# Side-chain choices in a minibinder for a FadR/GntR family regulator

A largely helical protein surface poses a mixed chemical problem. Its leucines, methionines and aromatic rings favor burial away from water, while its charged groups and exposed backbone need polar partners if they are covered. A binder has to meet both demands with side chains that fit the available space.

Our target is a FadR/GntR family transcriptional regulator from Actinomycetes, possibly just one domain of it.

Target sequence: TFVSSLEPNSLLDAMSFLLEFHQDDSVMDILGVRRILEPAATALAAQRISDADLAHLRELAEPPPSSAVTDLLALDLSFHAAIAAASGNKVLASLLDSLSMPTTRARIWRGITEEGAFERTVAEHRAICDAIEARDPDLAHARALAHVAGVMEWLARAAG

The starting design is an 88-residue minibinder that faces the target with three helices.

Starting sequence: MSEESKELIEKVKESVDRIFELKKEVKEAKDEEEKIELLKELNRAADEFMYYVYQYIKSNPGENYKELIKYALKILLKVESFILSELL

This is the structural model for those sequences.
């Protein structure tokens, strides 16, 4: 039966051969590394971030209403990059920056397609900023860990 | 189906074709500078794919898109994994 351009399932048919695009899926492994490193970087940032850099971080945590998808991608990348830079460890920041691109598109896809997910992400970013402002490295670590782990749990369900 | 919806499906198809073309061009790149520029183009093509699938969903409310959303996510993950494999 011809199911091409006339029904929602025709998009699935048009897209189906992209499932053969690449055999390995390393994004979960990348998230696993970020789960270890990002909470550590956030804890260091809580101890080291300047007041000016914290103010900038809070701006990055609050996307304007009606942000385009490309703007959301850029803000998310910038938010995590700013935390990594604020850790004061250039090697750690470089490693985290190299690992952020593979996961960002999936996080934005979640935010625009799952009801409530965008608001939860903003709330989680805000909570991280609150812990950093409090100069509480244990809390900053815990909130960053919960954030990354939540993305991993979602990805296991959504991709499975 | 509306004319807008047919146009969005064609845009998705075009982005799919472009993604495959870029994978081939990346594998055939002769130096690192060319490969990096092609990977940037591949990244933009993935963004376009994501954008057009999402626009289609928005333009046709009332349908169940659970499988489409899942498939699009899998494709985005596979493109990301390919890009990562070429950089590492």
């Amino acid at each position: 039966t011809f199911v091409s351009s006339l029904e929602p399932n025709s998009l699935l048919d048009a897209m189906s051969f992209l499932l053969e695009f690449h055999q390995d899926d390393s994004v979960m492994d990348i998230l696993g590394v970020r789960r270890i490193l990002e909470p550590a970087a956030t804890a260091l940032a809580a101890q080291r971030i300047s007041d000016a850099d914290l103010a900038h971080l809070r701006e990055l945590a609050e996307p304007p209403p009606s942000s385009a998808v490309t703007d959301l991608l850029a803000l998310d990348l910038s938010f995590h990059a700013a935390i990594a830079a604020a850790s004061g460890n250039k090697v750690l920041a470089s490693l985290l920056d190299s690992l952020s691109m593979p996961t960002t598109r999936a996080r934005i896809w979640r935010g625009i397609t799952e009801e409530g997910a965008f608001e939860r992400t903003v709330a989680e970013h805000r909570a991280i900023c609150d812990a950093i402002e409090a100069r509480d490295p244990d809390l900053a670590h815990a909130r960053a860990l919960a954030h990354v782990a939540g993305v991993m749990e979602w990805l296991a369900r959504a991709a499975g | 189906m509306s004319e807008e919806s047919k146009e969005l499906i064609e845009k998705v198809k075009e982005s799919v074709d472009r993604i495959f073309e870029l994978k081939k061009e990346v594998k055939e790149a002769k130096d690192e500078e060319e490969k990096i520029e092609l990977l940037k183009e591949l990244n933009r093509a993935a963004d376009e794919f994501m954008y057009y699938v999402y626009q289609y969903i928005k333009s046709n409310p009332g349908e169940n898109y659970k499988e489409l959303i899942k498939y699009a996510l899998k494709i985005l993950l596979k493109v990301e994994s390919f890009i990562l494999s070429e950089l590492l």

All structures and effects on binding here are a structure prediction model's estimates, and none is a measurement. Each trial mutates the binder and compares the result with the parent sequence, meaning the best design so far.

## Trial 1: Threonine in place of Asp47

With threonine in place of Asp47, in helix 2, predicted binding stays about put. The aspartate forms a salt bridge with the target's Arg105. Threonine hydrogen bonds to the same arginine and adds packing against the target's Leu73, while the binder's Asn43 picks up the target's Met101. A small, neutral polar group apparently can stand in for the charge here. With no clear gain, the parent sequence keeps Asp47.

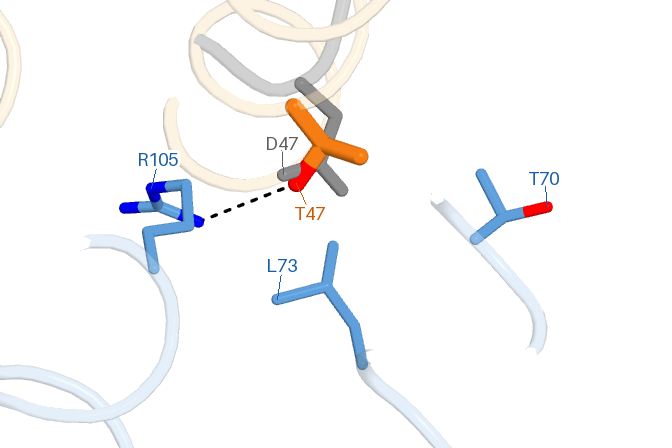
Threonine in place of Asp47 near the target's Thr70, Leu73 and Arg105, with the old side chain gray, the new one orange and target residues blue. Throughout, dashed lines are the polar contacts of just the one model drawn; the discussion ignores those that don't recur across predictions.

## Trial 2: Phenylalanine in place of Met50

The model suggests that phenylalanine in place of Met50 leaves affinity for the target far lower than before. From helix 2, the methionine lies against the target's Leu73, Arg105 and Trp109. The variant cannot be placed on the target with confidence, so its contacts are unknown. A flexible methionine may thread between these neighbors in a way that a rigid ring cannot. Met50 stays.

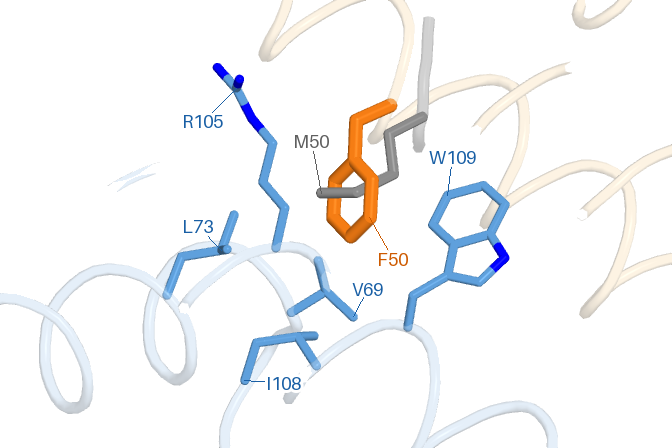
Phenylalanine in place of Met50, with the target's Val69, Leu73, Arg105, Ile108 and Trp109.

## Trial 3: Tyrosine in place of Asp47

Scoring tyrosine in place of Asp47 suggests much poorer binding. The carboxylate that pairs with the target's Arg105 is gone, and no reliable binding pose emerges. Since neutral threonine is tolerated here, lost charge alone is an unlikely explanation, and the bulk of the ring is the better suspect. The mutation is dropped.

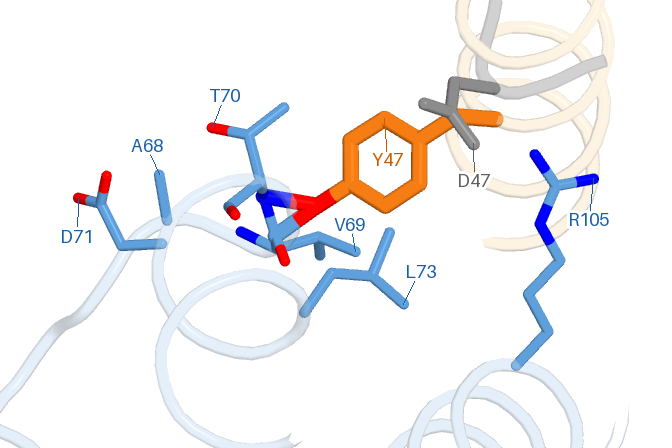
Tyrosine in place of Asp47, with the target's Val69, Thr70, Leu73 and Arg105 among the residues drawn.

## Trial 4: Phenylalanine in place of Leu84

For phenylalanine in place of Leu84, late in helix 3, predicted binding goes up. Leucine reaches only the target's Ile30, whereas the ring also meets Leu99 and Pro102. Elsewhere, the binder's Lys13 gains the target's Ser10, and the binder's Leu68 loses the target's Leu12. The likely benefit is fuller coverage of a hydrophobic patch that leucine only partly occupies. Phe84 enters the parent sequence.

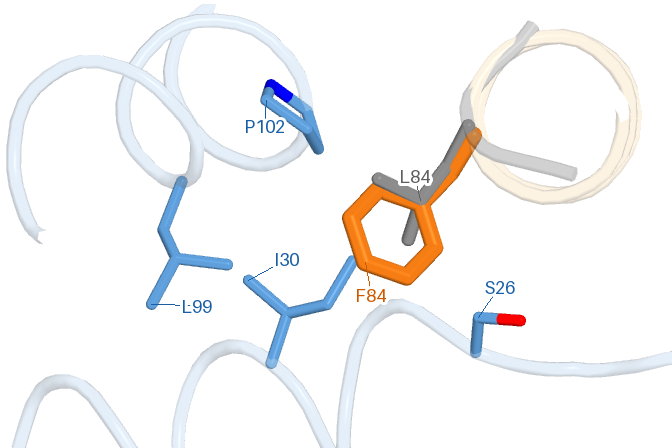
Phenylalanine in place of Leu84, with the target's Ser26, Ile30, Leu99 and Pro102.

## Trial 5: Isoleucine in place of Val16

The model suggests that isoleucine in place of Val16, in helix 1, leaves affinity roughly where it was. Valine rests on the target's Leu18, while the longer isoleucine touches Asp13, a less natural partner for a hydrocarbon. Helix 3 gains hydrogen bonds to the target's Gln23 and Asp25, but the binder's Tyr56 and Leu76 lose the target's Leu11 and Arg105, respectively. Gains and losses seem to cancel, and Val16 is retained.

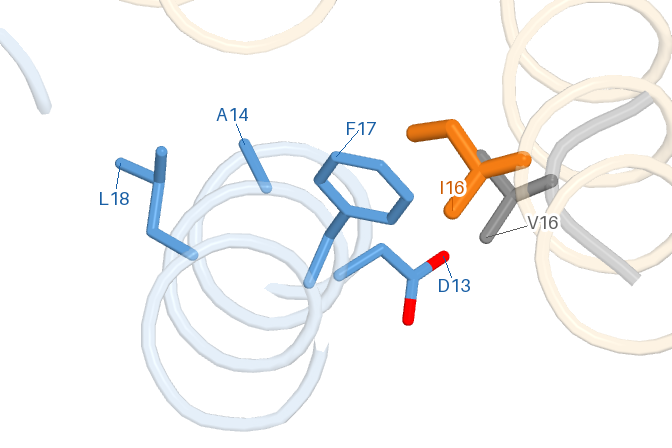
Isoleucine in place of Val16, with the target's Asp13, Ala14, Phe17 and Leu18.

## Trial 6: Asparagine in place of Ile75

Scoring asparagine in place of Ile75 suggests poorer binding. This helix 3 isoleucine nestles against the target's Met15 and Leu18. Asparagine still touches Leu18, but exchanges the packing on Met15 for a hydrogen bond to its backbone. Burying an amide means stripping away its water, and in such greasy surroundings the new bond probably does not repay that cost. The parent sequence keeps Ile75.

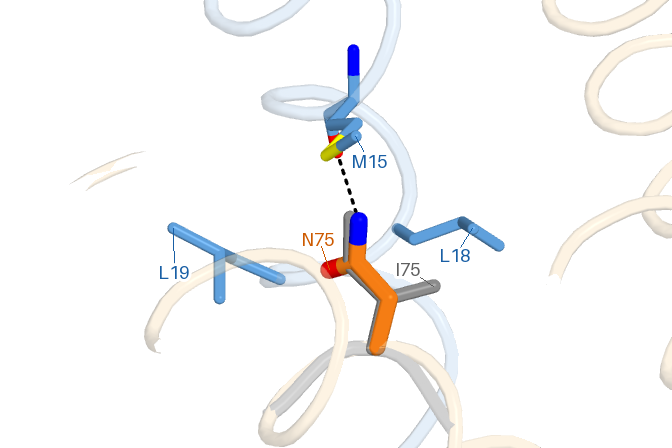
Asparagine in place of Ile75, with the target's Met15, Leu18 and Leu19.

## Trial 7: Leucine in place of Phe49 and valine in place of Met50

With leucine in place of Phe49 and valine in place of Met50, predicted binding drops sharply. In the parent sequence, Phe49 covers the target's Met15, and Met50 spans the target's Leu73, Arg105 and Trp109. The double mutant has no dependable pose. Both replacements are smaller and could leave gaps along helix 2, but their effects cannot be separated. Neither is carried forward.

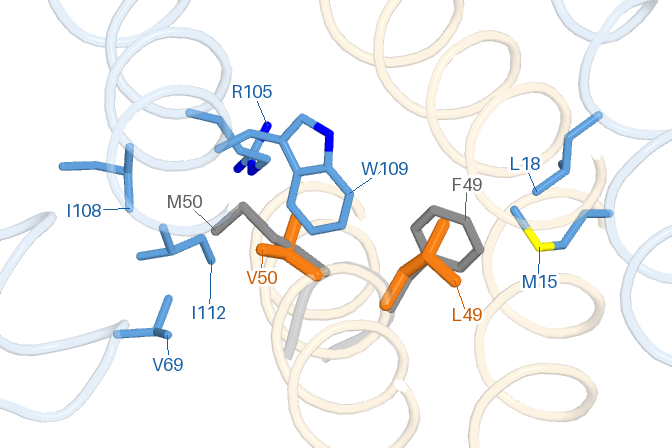
Leucine in place of Phe49 and valine in place of Met50, laid onto the parent's pose, with the target's Met15, Leu18, Arg105 and Trp109 among those drawn.

## Trial 8: Leucine in place of Glu80

The model suggests that leucine in place of Glu80 leaves affinity much lower than before. This helix 3 glutamate touches the target's Val27 and Pro102 and forms a salt bridge with Arg105. The model finds no convincing arrangement for the leucine variant. Leucine could supply nonpolar surface, but it offers nothing to the arginine's positive charge, which is plausibly the trouble. It is discarded.

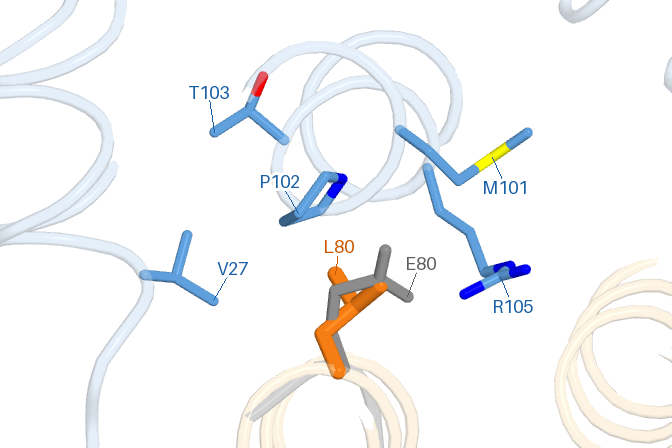
Leucine in place of Glu80, laid onto the parent's pose, with the target's Val27, Met101, Pro102, Thr103 and Arg105.

## Trial 9: Tryptophan in place of Leu73

Scoring tryptophan in place of the binder's Leu73 suggests far poorer binding. The leucine projects from helix 3 into a pocket lined by the target's Ala106, Trp109, Trp154, Leu155, Ala158 and Ala159. With tryptophan, the pose becomes too uncertain to read. A side chain already so well surrounded probably has little room to grow into an indole. The leucine remains.

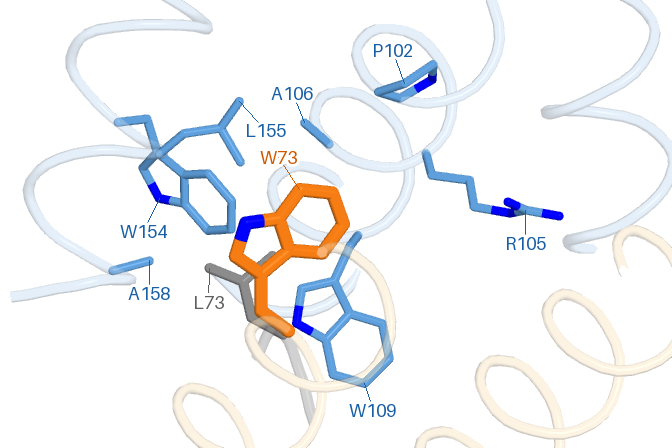
Tryptophan in place of the binder's Leu73, with the target's Ala106, Trp109, Trp154, Leu155 and Ala158 among those drawn.

## Trial 10: Leucine in place of Phe82

For leucine in place of Phe82, in helix 3, predicted binding barely moves. Both side chains lie against the target's Phe21 and His22, although the variant loses the contacts of the binder's Lys13 with the target's Ser10 and of the binder's Glu80 with the target's Val27. Position 82 apparently does not need an aromatic ring, even with aromatic neighbors. The parent sequence is unchanged.

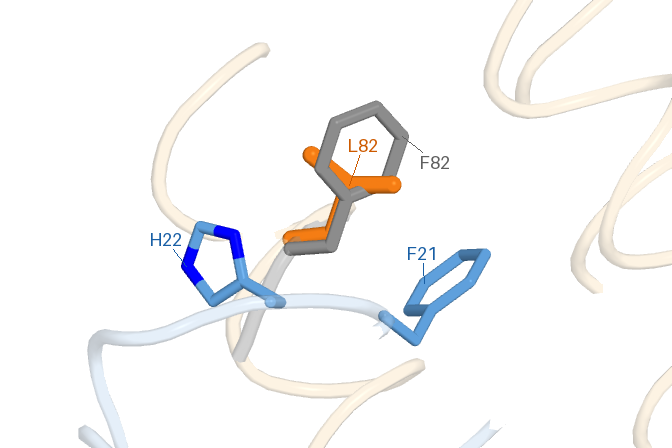
Leucine in place of Phe82, with the target's Phe21 and His22.

## Trial 11: Tryptophan in place of Phe82

The model suggests that tryptophan in place of Phe82 leaves affinity far lower than before. Yet it also meets the target's Phe21 and His22, and the contacts lost elsewhere are those lost with leucine. The binder's Ser81 even gains a hydrogen bond to the target's Asp25. The contacts do not explain this result, though the larger ring may fit awkwardly. Phe82 stays.

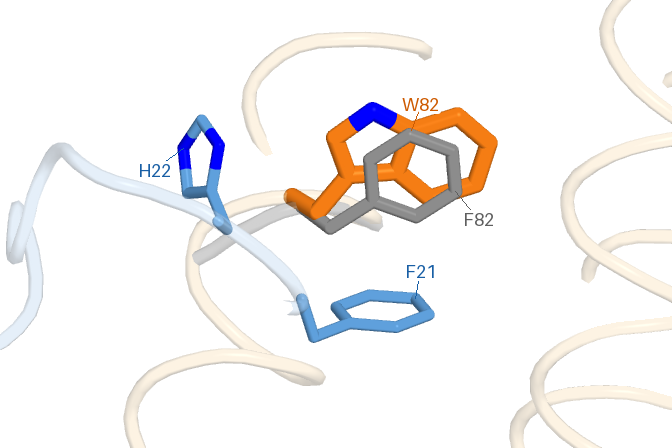
Tryptophan in place of Phe82, with the target's Phe21 and His22.

## Trial 12: Aspartate in place of Glu80

Scoring aspartate in place of Glu80 suggests better binding. Shorter by one methylene, aspartate gives up the target's Val27 but keeps Pro102 and the salt bridge with Arg105. Elsewhere, the binder's Val12 gains the target's Met15, and the binder's Leu68 regains the target's Leu12.

Together with the leucine trial, this implies that the carboxylate is what matters most at position 80. The shorter chain may hold it in place at less cost in flexibility. Asp80 joins Phe84 in the parent sequence.

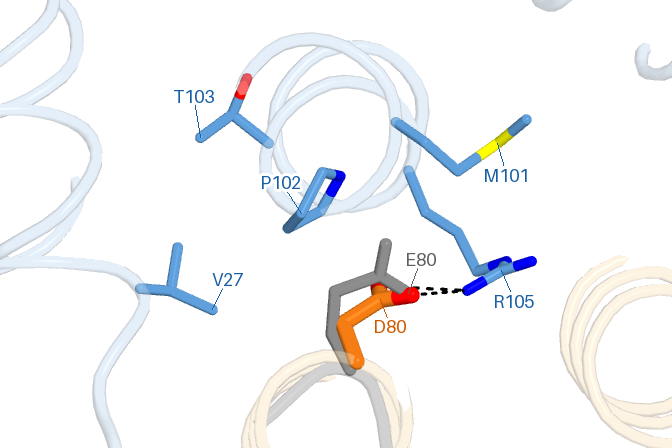
Aspartate in place of Glu80, with the target's Val27, Met101, Pro102, Thr103 and Arg105.

## Trial 13: Leucine in place of Ile69

With leucine in place of Ile69, early in helix 3, predicted binding falls steeply. Both isomers pack against the target's Trp109 and Thr113, but the hydrogen bond from the binder's backbone to Trp109 disappears. The binder's Ala46, Leu73 and Phe84 also lose the target's Arg105, Ala106 and Pro102, respectively. Such scattered losses hint that a small change in shape shifts how the whole binder sits. The mutation is not kept.

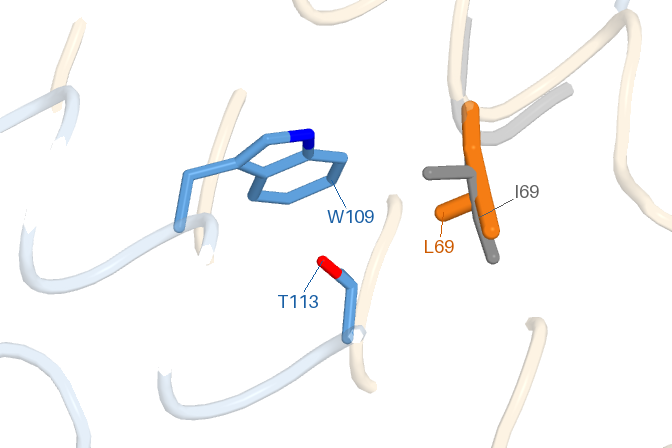
Leucine in place of Ile69, with the target's Trp109 and Thr113.

## Trial 14: Tyrosine in place of Asp47, with Asp80 and Phe84 present

The model suggests that tyrosine in place of Asp47 leaves affinity far below that of the current parent sequence. This time there is a pose to examine. Aspartate touches the target's Leu73 and pairs with Arg105, whereas tyrosine lies against Val69, Thr70 and Leu73 and hydrogen bonds to Thr70.

Position 47 thus abandons the arginine, which also loses its packing with the binder's Ala46 and its hydrogen bond to the backbone of the binder's Asn43. Threonine keeps a bond to Arg105 and is tolerated, so the new contacts probably cannot compensate for disturbing this network. Asp47 is retained.

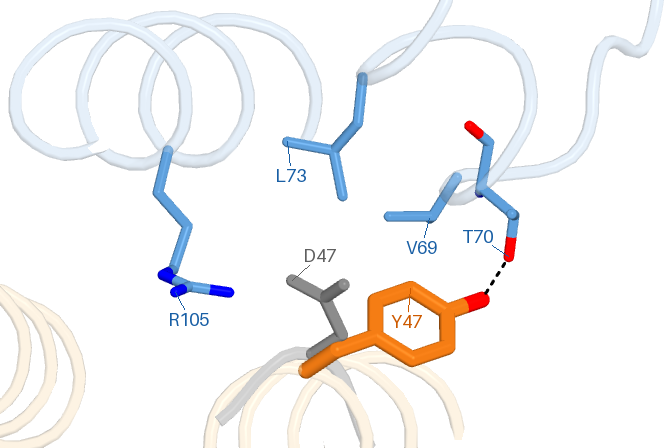
Tyrosine in place of Asp47, with the target's Val69, Thr70, Leu73 and Arg105.

## Trial 15: Arginine in place of Lys70 and phenylalanine in place of Ser81

Scoring arginine in place of Lys70 together with phenylalanine in place of Ser81 suggests much poorer binding. Both sit in helix 3. Lysine hydrogen bonds to the backbone of the target's Gly160, while arginine merely touches Ala158. Serine hydrogen bonds to the target's Asp25 and Ser26, while phenylalanine, which has no hydroxyl, leans on Ser26 and Ile30. Each mutation trades polar bonding for packing, and either or both could be responsible. Neither is adopted.

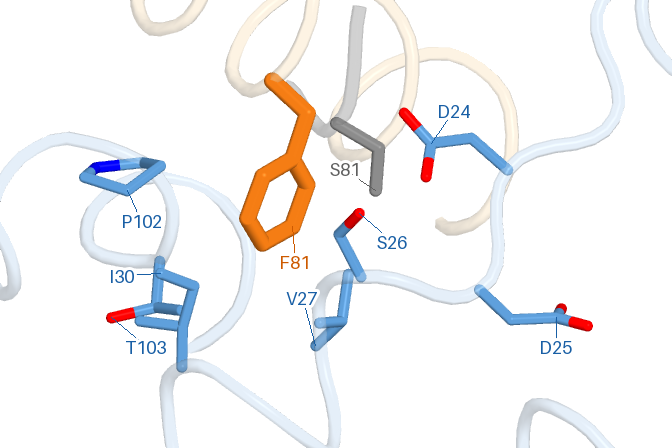
Phenylalanine in place of Ser81, with the target's Asp25, Ser26, Val27 and Ile30 among those drawn.

## Trial 16: Asparagine in place of Leu68 and lysine in place of Ile69

For asparagine in place of Leu68 together with lysine in place of Ile69, predicted binding goes up. Leu68 packs against the target's Leu11, Leu12 and Met15. Asparagine keeps only Leu11 of these, but hydrogen bonds to the target's Asn9. Lysine gives up isoleucine's packing on the target's Trp109, yet preserves the backbone hydrogen bond to it. It also stays against Thr113 and adds a hydrogen bond to that residue's backbone.

This end of helix 3 seems able to use polar groups that find partners. Note that isoleucine and lysine both support the bond to Trp109 that leucine loses. The gain belongs to the pair, as neither mutation is tested alone, and both enter the parent sequence.

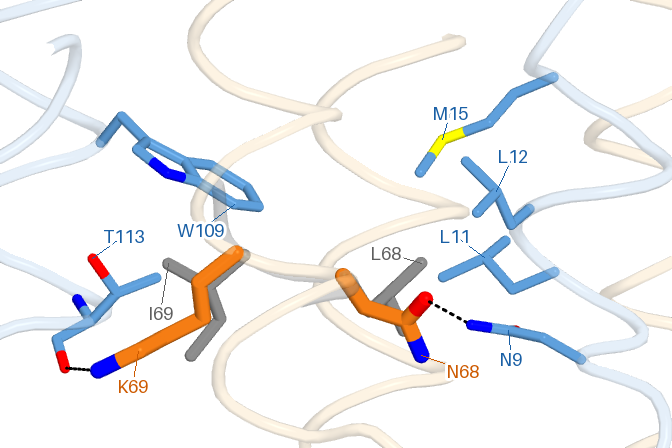
Asparagine in place of Leu68 and lysine in place of Ile69, with the target's Asn9, Leu11, Leu12, Met15, Trp109 and Thr113.

## Trial 17: Asparagine in place of Asp17 and serine in place of Ala72

The model suggests that asparagine in place of Asp17, combined with serine in place of Ala72, leaves affinity about where it was. In helix 1, the aspartate has no consistent target contact, and asparagine only grazes the target's Phe17. In helix 3, alanine touches the target's Met15 and Trp109, and serine keeps only Trp109. Other contacts shift around the target's Phe21 and Gln23. Both mutations change size little, which may explain the tolerance. They are not carried forward.

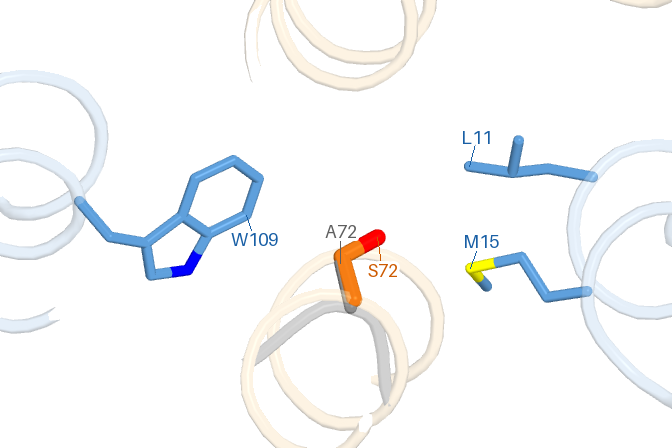
Serine in place of Ala72, with the target's Leu11, Met15 and Trp109.

## The resulting design

The best design overall comes from trial 16 and carries Asn68, Lys69, Asp80 and Phe84, all in helix 3. It is predicted to bind far better than the starting design, and its interface is modelled with confidence.

Final sequence: MSEESKELIEKVKESVDRIFELKKEVKEAKDEEEKIELLKELNRAADEFMYYVYQYIKSNPGENYKENKKYALKILLKVDSFIFSELL

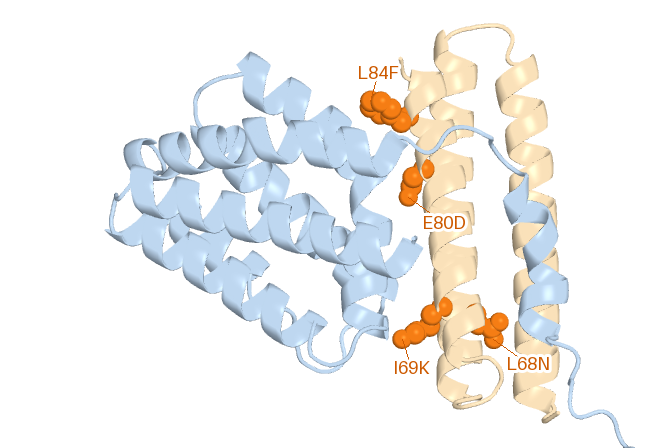
The whole final complex, with the target pale blue, the binder pale orange and the side chains that differ from the start as orange spheres.

## What this target wants from a binder

The predictions favor polar partners around the target's Arg105: a carboxylate at binder position 80, preferably aspartate, and a small hydrogen-bonding residue such as aspartate or threonine at 47. Leucine at 80 and tyrosine at 47 are choices to avoid.

For the hydrophobic contacts, they favor a fit particular to each site. On the binder, that means methionine at 50 beside the target's Trp109, leucine at 73 in the pocket by the target's Trp154 and Leu155, and nonpolar isoleucine at 75 against the target's Met15 and Leu18. Phenylalanine suits position 84, over the target's Ile30, Leu99 and Pro102, and either phenylalanine or leucine serves at 82. Larger rings fare poorly at 50, 73 and 82, as does shrinking 49 and 50 together.

Toward the ends of helix 3, the predictions favor hydrogen bonds, with the binder's Asn68 and Lys69 taken as a pair and Lys70 and Ser81 left in place. Whatever occupies position 69 should preserve the backbone hydrogen bond to the target's Trp109.